# Side-chain variants of a minibinder against a RelE/StbE toxin

The target is an addiction module toxin of the RelE/StbE family from Comamonadaceae, possibly a single domain of the protein.

Target sequence: MAGKKGYRLRTIAYTKTFKKDYQRMAASGRYDMTLVNQVGGLLIAHTAQQVLSAQWSDHALIADDEWDAGDRDIHLGGDFLLIYRIDPHPEAKDMEIVIFKRLGTHSDLFG

Starting binder, 65 residues: DPNLPYLTIYPVQDKDGKWFIVAIARVKGIPTLLDKIEYPSKKAARDALAEVGAKYLDEELAKFQ

This is the structural model for those sequences.
């Protein structure tokens, strides 16, 4: 299992853009918003990358003008995507910060 | 431009050897204890982290309305 060596506590944070995305997706009524919570819980619990990849199609985005190195894409179900990253915590070097960056469809995020 | 951390959830052992999960949110920059949940073992606390994380994240995201 990944994480046998070290275990760092994780904090969840959100960008302003993620909050707007969340509100838009929730207002449509077409998406199971609890899937965001489930993935958040899996990230807090240090779920193995193999599980995230196999069950949630988790994968790294290619860095470019729009995406940063370290940005990741998780498929919540159908055309419903979460973009996140995990960084060293800016105020506590023994912690990590999980940043939810965007939420939306392929067209919303990549179109 | 990441936001400040909002939610931290982790297992902890107290001085008596009892295991807990602690959930803390930052409310306007102030750390606030949301919950402290006892478990019979370290394994039980670790096994529950994903579910407890999902619960408290649901409560935090509900505030976006």
């Amino acid at each position: 299992m990944a994480g046998k060596k070290g275990y760092r506590l994780r904090t969840i944070a959100y960008t302003k853009t993620f909050k707007k995305d969340y509100q838009r997706m929730a207002a449509s009524g077409r998406y199971d918003m609890t899937l965001v919570n489930q993935v958040g819980g899996l990230l807090i619990a240090h779920t193995a990358q193999q599980v995230l990849s196999a069950q949630w199609s988790d994968h790294a985005l290619i860095a470019d003008d729009e995406w940063d190195a370290g940005d990741r894409d998780i498929h919540l179900g159908g055309d419903f995507l979460l973009i996140y990253r995990i960084d060293p915590h800016p105020e506590a070097k023994d912690m990590e910060i999980v940043i939810f960056k965007r939420l939306g469809t392929h067209s919303d995020l990549f179109g | 431009d990441p936001n400040l951390p909002y939610l931290t959830i982790y297992p902890v052992q107290d001085k008596d050897g009892k295991w807990f999960i602690v959930a803390i949110a930052r409310v306007k920059g102030i750390p606030t204890l949301l919950d402290k949940i006892e478990y019979p073992s370290k394994k039980a606390a670790r096994d529950a982290l994903a579910e407890v994380g999902a619960k408290y994240l649901d409560e935090e995201l509900a505030k976006f309305q």

The site combines a target strand, R10 to Y14, with helical surfaces bearing Y22, N37, I44 and their neighbours. The binder's first strand pairs with the backbone of target I12, and its helix lies against the target's helices.

All structures and outcomes here are computed from modelled interfaces, not measured. Each variant is built on and compared with the running best, initially the starting binder.

## L to Y at position 57

Owing to L to Y at position 57, the complex is predicted to weaken sharply. In the binder's helix, L57 rests against target Y14, N37, G40 and F100, whereas the tyrosine variant has no reliable placement. The ring is probably too large for this enclosed spot, and the mutation is dropped.

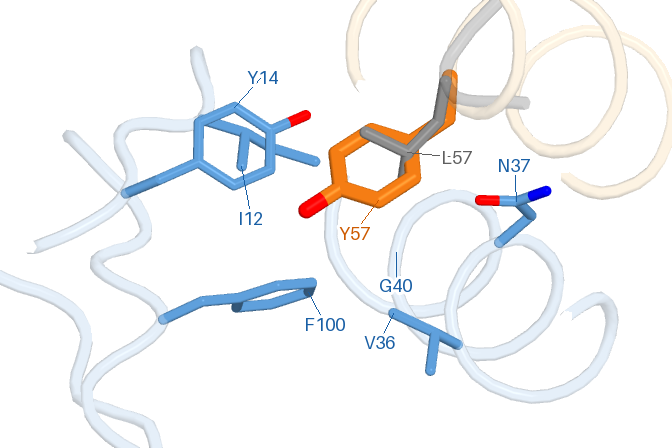
L to Y at position 57, old side chain gray and new orange, with target I12, Y14, N37, G40 and F100 in blue. These views use one predicted model apiece and draw its polar contacts as dashes; only those that persist from model to model count as bonds in the text.

## G to Y at position 53

Provided G to Y at position 53 is present, the binder's hold is expected to loosen greatly. This helix glycine only grazes target G41 and I44, and tyrosine leaves the binding mode uncertain. The light contact may mark a narrow gap with no room for a ring. Glycine stays.

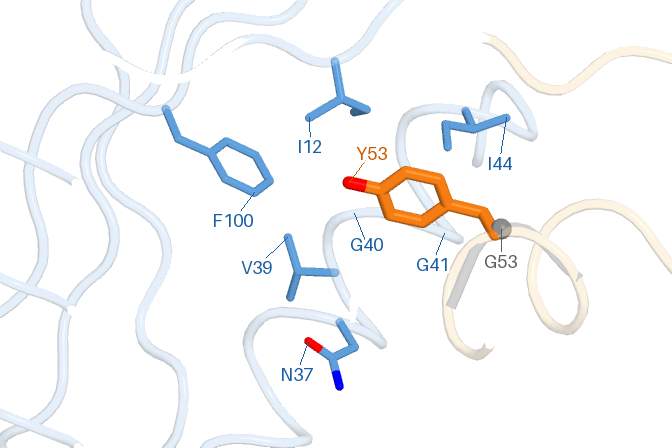
G to Y at position 53, laid onto the earlier pose, near target G40, G41 and I44.

## T to Y at position 8

With T to Y at position 8, predicted affinity is about level. This first-strand position trades a hydrogen bond to target T11 for packing against target T11 and M95, while binder Y6 picks up target A13 and I97. The gains and loss may cancel, and the starting binder remains the running best.

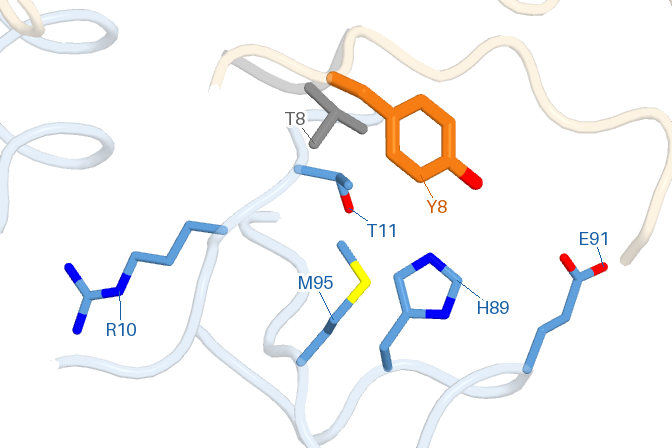
T to Y at position 8, with target R10, T11 and M95.

## Y to I at position 10 and F to L at position 64

As far as predicted binding goes, Y to I at position 10 with F to L at position 64 is beneficial. In the strand, I10 keeps the contact with target L9. At the helix end, L64 gives up target F18 but retains Y14, K19, Y22 and a backbone hydrogen bond to Q23. Binder Q65 gains a hydrogen bond to target Y22, and binder Y6 and T8 settle against target I97 and T11, respectively. Neither mutation can be credited alone, and both are carried forward.

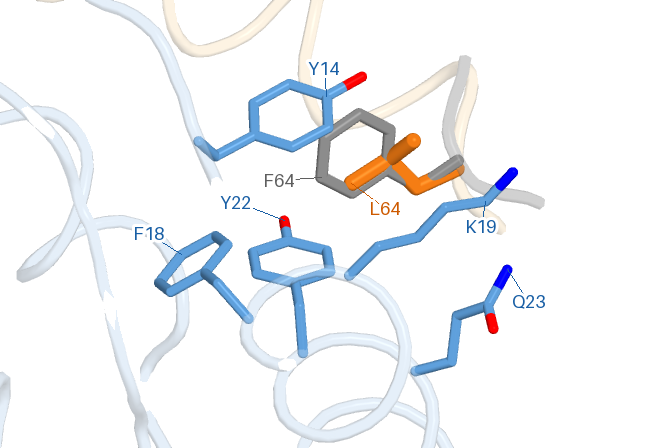
F to L at position 64, with target Y14, F18, K19, Y22 and Q23.

## L to V at position 4 and L to E at position 7

Owing to L to V at position 4 and L to E at position 7, the modelled complex is far weaker. Beforehand, binder loop residue L4 brushes target Y14, and L7 pairs with the backbone of target I12. Afterwards, no dependable arrangement emerges. A charge may disturb the strand pairing, though its effect is not isolated. Neither mutation is kept.

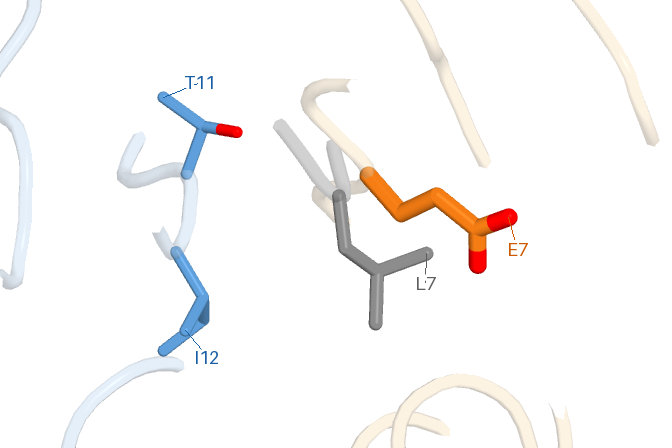
L to E at position 7, with target T11 and I12.

## L to I at position 7 and L to N at position 57

With L to I at position 7 and L to N at position 57 present, the predicted hold loosens severely. The variant cannot be placed reliably, leaving in doubt both the strand pairing at target I12 and the helix packing against target I12, N37, G40 and F100. Polar asparagine plausibly suits that largely nonpolar patch poorly, but isoleucine may contribute. Both leucines stay.

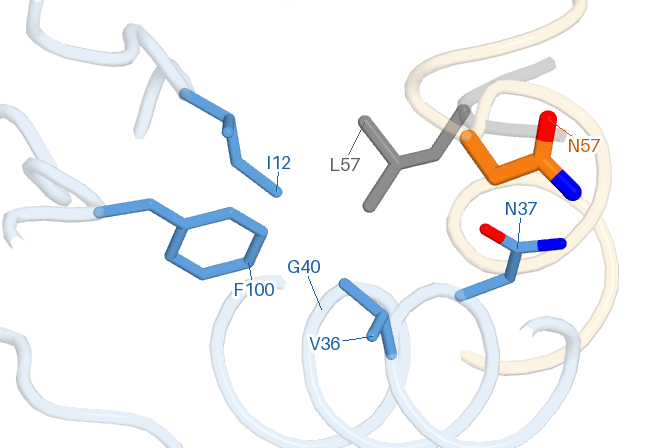
L to N at position 57, laid onto the earlier pose, with target I12, N37, G40 and F100.

## A to D at position 54

For A to D at position 54, predicted affinity is down steeply. Both side chains reach from the helix to target N37, but with aspartate the binder sits differently. A larger, charged group probably cannot fit where the methyl does, and alanine is retained.

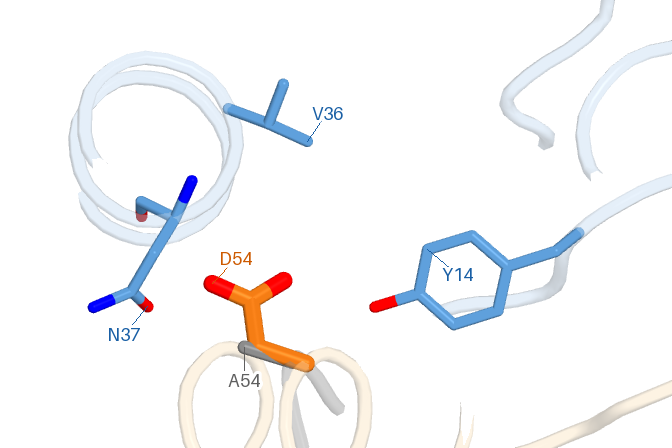
A to D at position 54, with the old binder laid onto the new pose beside target Y14, V36 and N37.

## R to E at position 26 and A to T at position 54

For predicted binding, R to E at position 26 with A to T at position 54 is highly detrimental. In the running best, R26 of the second strand forms a salt bridge with target E91, and A54 meets target N37. The variant finds no convincing fit. Charge repulsion, helix crowding or both could be responsible, and the pair is dropped.

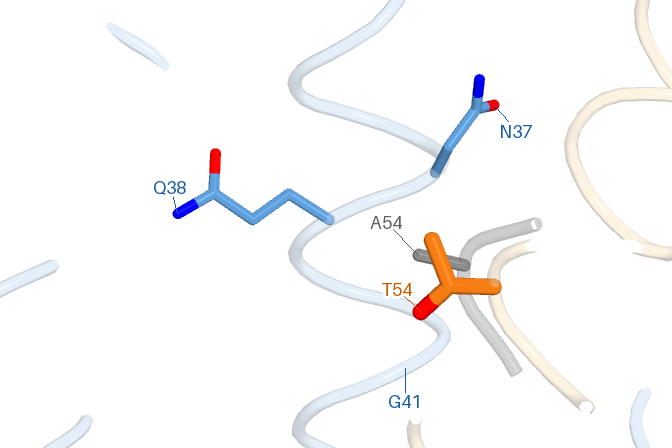
A to T at position 54, with target N37, Q38 and G41.

## I to L at position 9

Owing to I to L at position 9, the complex is predicted to weaken greatly. Either side chain touches target I44, and the only contact lost is between binder Y6 and target I97, which hardly explains so large a fall. The strand may prefer a β-branched residue here. Leucine is not kept.

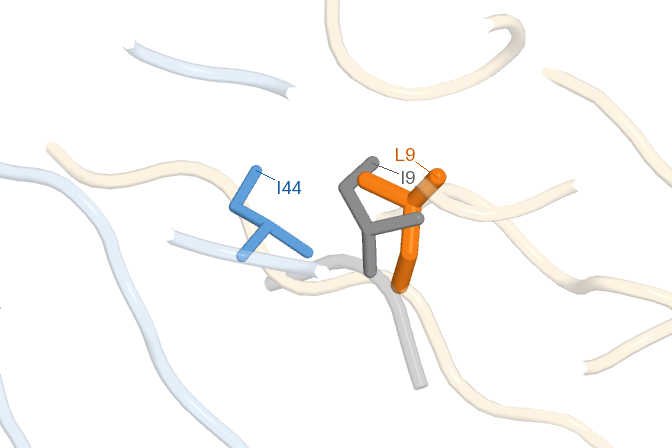
I to L at position 9, with target I44.

## P to Y at position 5 and A to V at position 50

Provided P to Y at position 5 and A to V at position 50 are present, a much looser hold is expected. In the loop, proline rests on target Y14; tyrosine adds a backbone hydrogen bond there and reaches target K16 and K19. Helix position 50 moves from target G41 and L42 to I44. The binder shifts, gaining contacts elsewhere but losing the packing of its T8, I9 and I10 against target T11, I44 and L9. Those losses seem to outweigh the gains, and the pair is set aside.

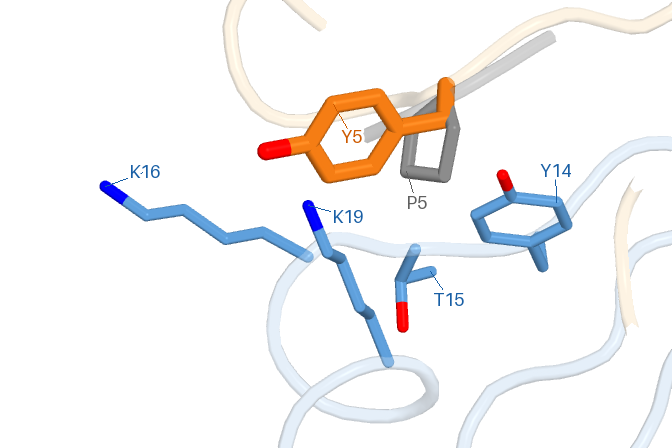
P to Y at position 5, with the old binder laid onto the new pose beside target Y14, T15, K16 and K19.

## I to T at position 24

With I to T at position 24, predicted affinity is down. Neither side chain at this second-strand position touches the target consistently, yet binder A50 loses target L42. The effect is presumably indirect, perhaps through the binder's own packing. Isoleucine stays.

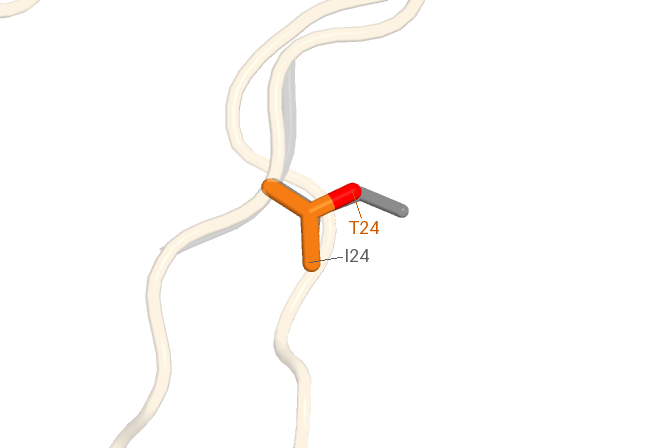
I to T at position 24, with the old binder laid onto the new pose.

## L to P at position 7 and R to D at position 26

As far as computed binding goes, L to P at position 7 with R to D at position 26 is very damaging. The original residues pair with target I12 and bridge to target E91, respectively, while the variant has no trustworthy pose. Proline lacks a backbone amide hydrogen and aspartate could repel E91, so either may be the cause. Both are dropped.

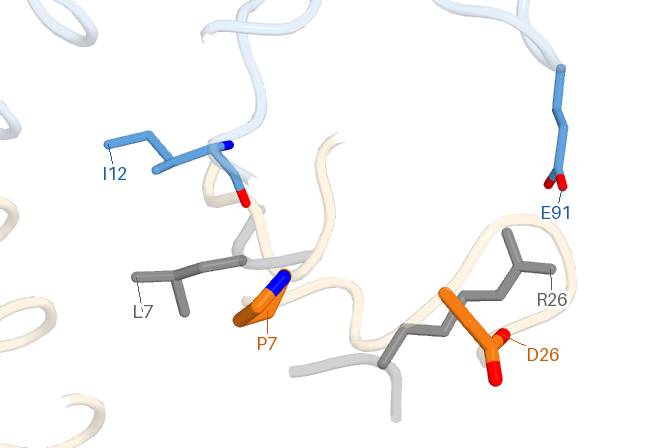
L to P at position 7 and R to D at position 26, laid onto the earlier pose, with target I12 and E91.

## L to F at position 49

Owing to L to F at position 49, the modelled complex weakens. This helix residue leaves target A45 for target L9 and R10 as the binder shifts. New contacts form, but binder P5, I9 and I10 lose target Y14, I44 and L9. The ring appears to displace the first strand, and it is not carried forward.

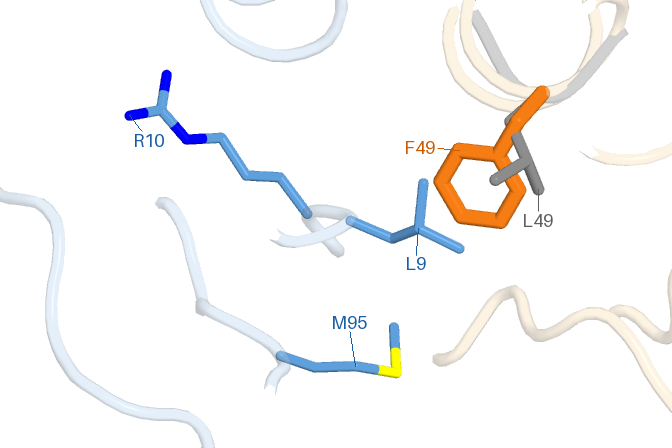
L to F at position 49, with the old binder laid onto the new pose beside target L9, R10 and M95.

## I to V at position 9

Provided I to V at position 9 is present, the binder's hold is expected to tighten. Isoleucine sits against target I44, whereas valine only skims target R10 and I44, so the contacts do not explain the gain. Valine sheds bulk while keeping the β-branching that leucine lacks, which may help seat the strand. This variant becomes the running best.

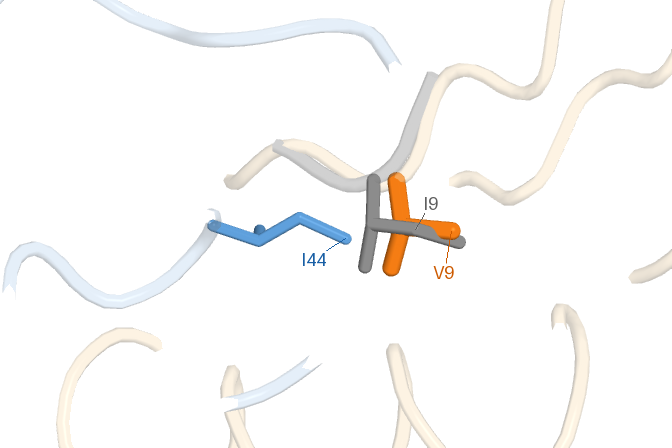
I to V at position 9, with target I44.

## R to Y at position 26 and A to E at position 54

With R to Y at position 26 and A to E at position 54, predicted affinity falls sharply. Tyrosine forfeits the salt bridge to target E91 and makes no lasting contact in its place. Glutamate keeps target N37 and adds Q38, while binder L49 loses target I44. Both the missing bridge and the added bulk may matter, and neither mutation is kept.

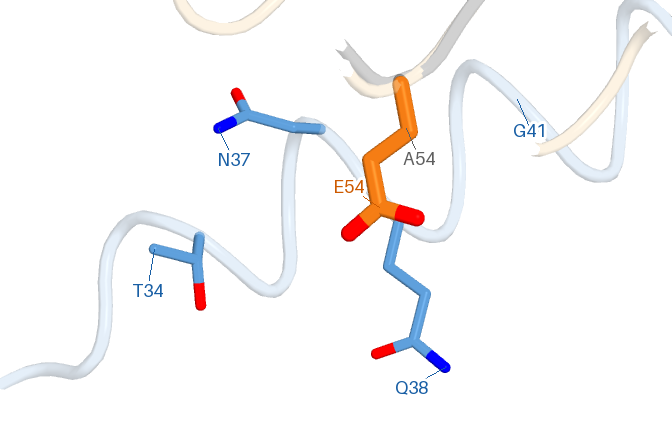
A to E at position 54, with target T34, N37, Q38 and G41.

## Y to S at position 6

For predicted binding, Y to S at position 6 is beneficial. Serine, like tyrosine, touches target A13. Nearby, binder P5 gains a backbone hydrogen bond with target Y14, binder T8 swaps packing for a hydrogen bond to target T11, and binder V9 closes onto target I44. The smaller side chain probably lets the strands pair more fully, and it is carried forward.

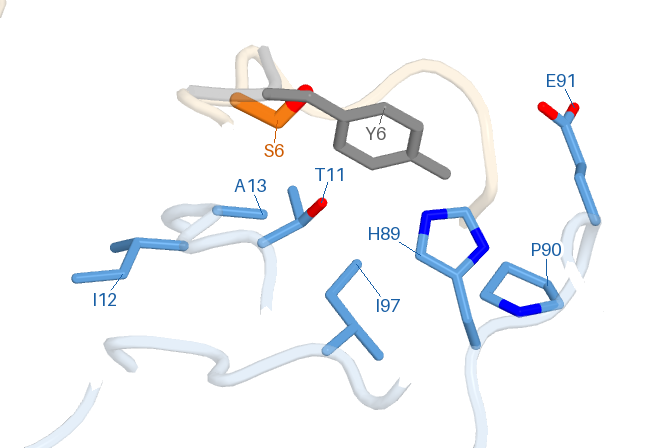
Y to S at position 6, with target T11, I12, A13, H89 and I97.

## S to F at position 6 and A to Q at position 54

Owing to S to F at position 6 and A to Q at position 54, the complex is predicted to weaken. Position 6 leaves target A13 for Y14, K16 and K19, pairing with the Y14 backbone. Glutamine keeps target N37 and adds hydrogen bonds to target Y22 and the backbone of M33 and N37. These contacts belong to a different pose, apparently a less favorable one. The two effects cannot be separated, and both mutations are dropped.

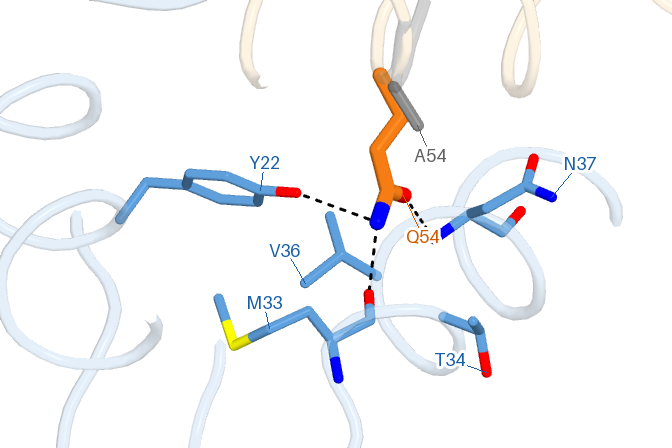
A to Q at position 54, with the old binder laid onto the new pose beside target Y22, M33 and N37.

## The overall best: Y to S at position 6, I to V at 9, Y to I at 10 and F to L at 64

With these mutations, predicted binding is far better than at the start, and the interface is modelled with confidence.

Final sequence: DPNLPSLTVIPVQDKDGKWFIVAIARVKGIPTLLDKIEYPSKKAARDALAEVGAKYLDEELAKLQ

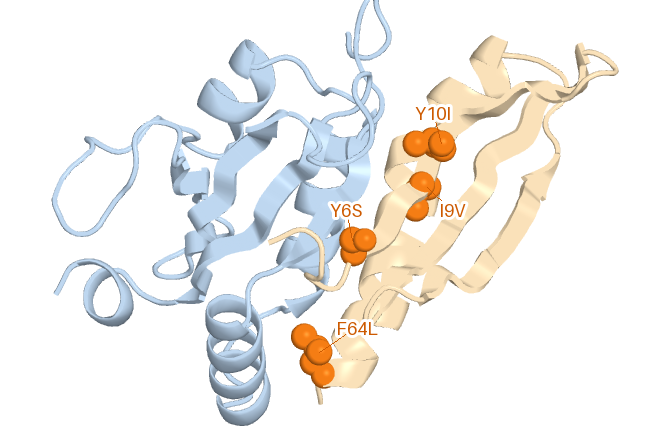
The whole final complex, target pale blue and binder pale orange, with side chains that differ from the start as orange spheres.

## What this target wants from a binder

The predictions favor a closely paired first strand, with binder P5 and L7 bonded to the backbone of target Y14 and I12. They prefer small serine at position 6 and compact, β-branched valine at 9, facing target I44. Position 8 tolerates threonine or tyrosine, and binder I10 covers target L9. On the second strand, isoleucine beats threonine at 24. A positive residue at 26, opposite target E91, looks worth keeping, although R26 is only ever replaced alongside another mutation.

Along the helix, the predictions favor leucine at 49 against target I44 and A45, and at 57 against target I12, N37 and F100. Binder L61 and L64 cover target Y14 and Y22, and binder D58 hydrogen-bonds to target N37. Small residues suit positions 53 and 54, and possibly 50, where the helices run close.

The choices to avoid, on these predictions, are aromatic rings at 49, 53 or 57, leucine at 9, added bulk or charge at 54, and probably proline or negative charge at 7. Extra contacts bring no predicted benefit in the variants that move the binder out of its pose.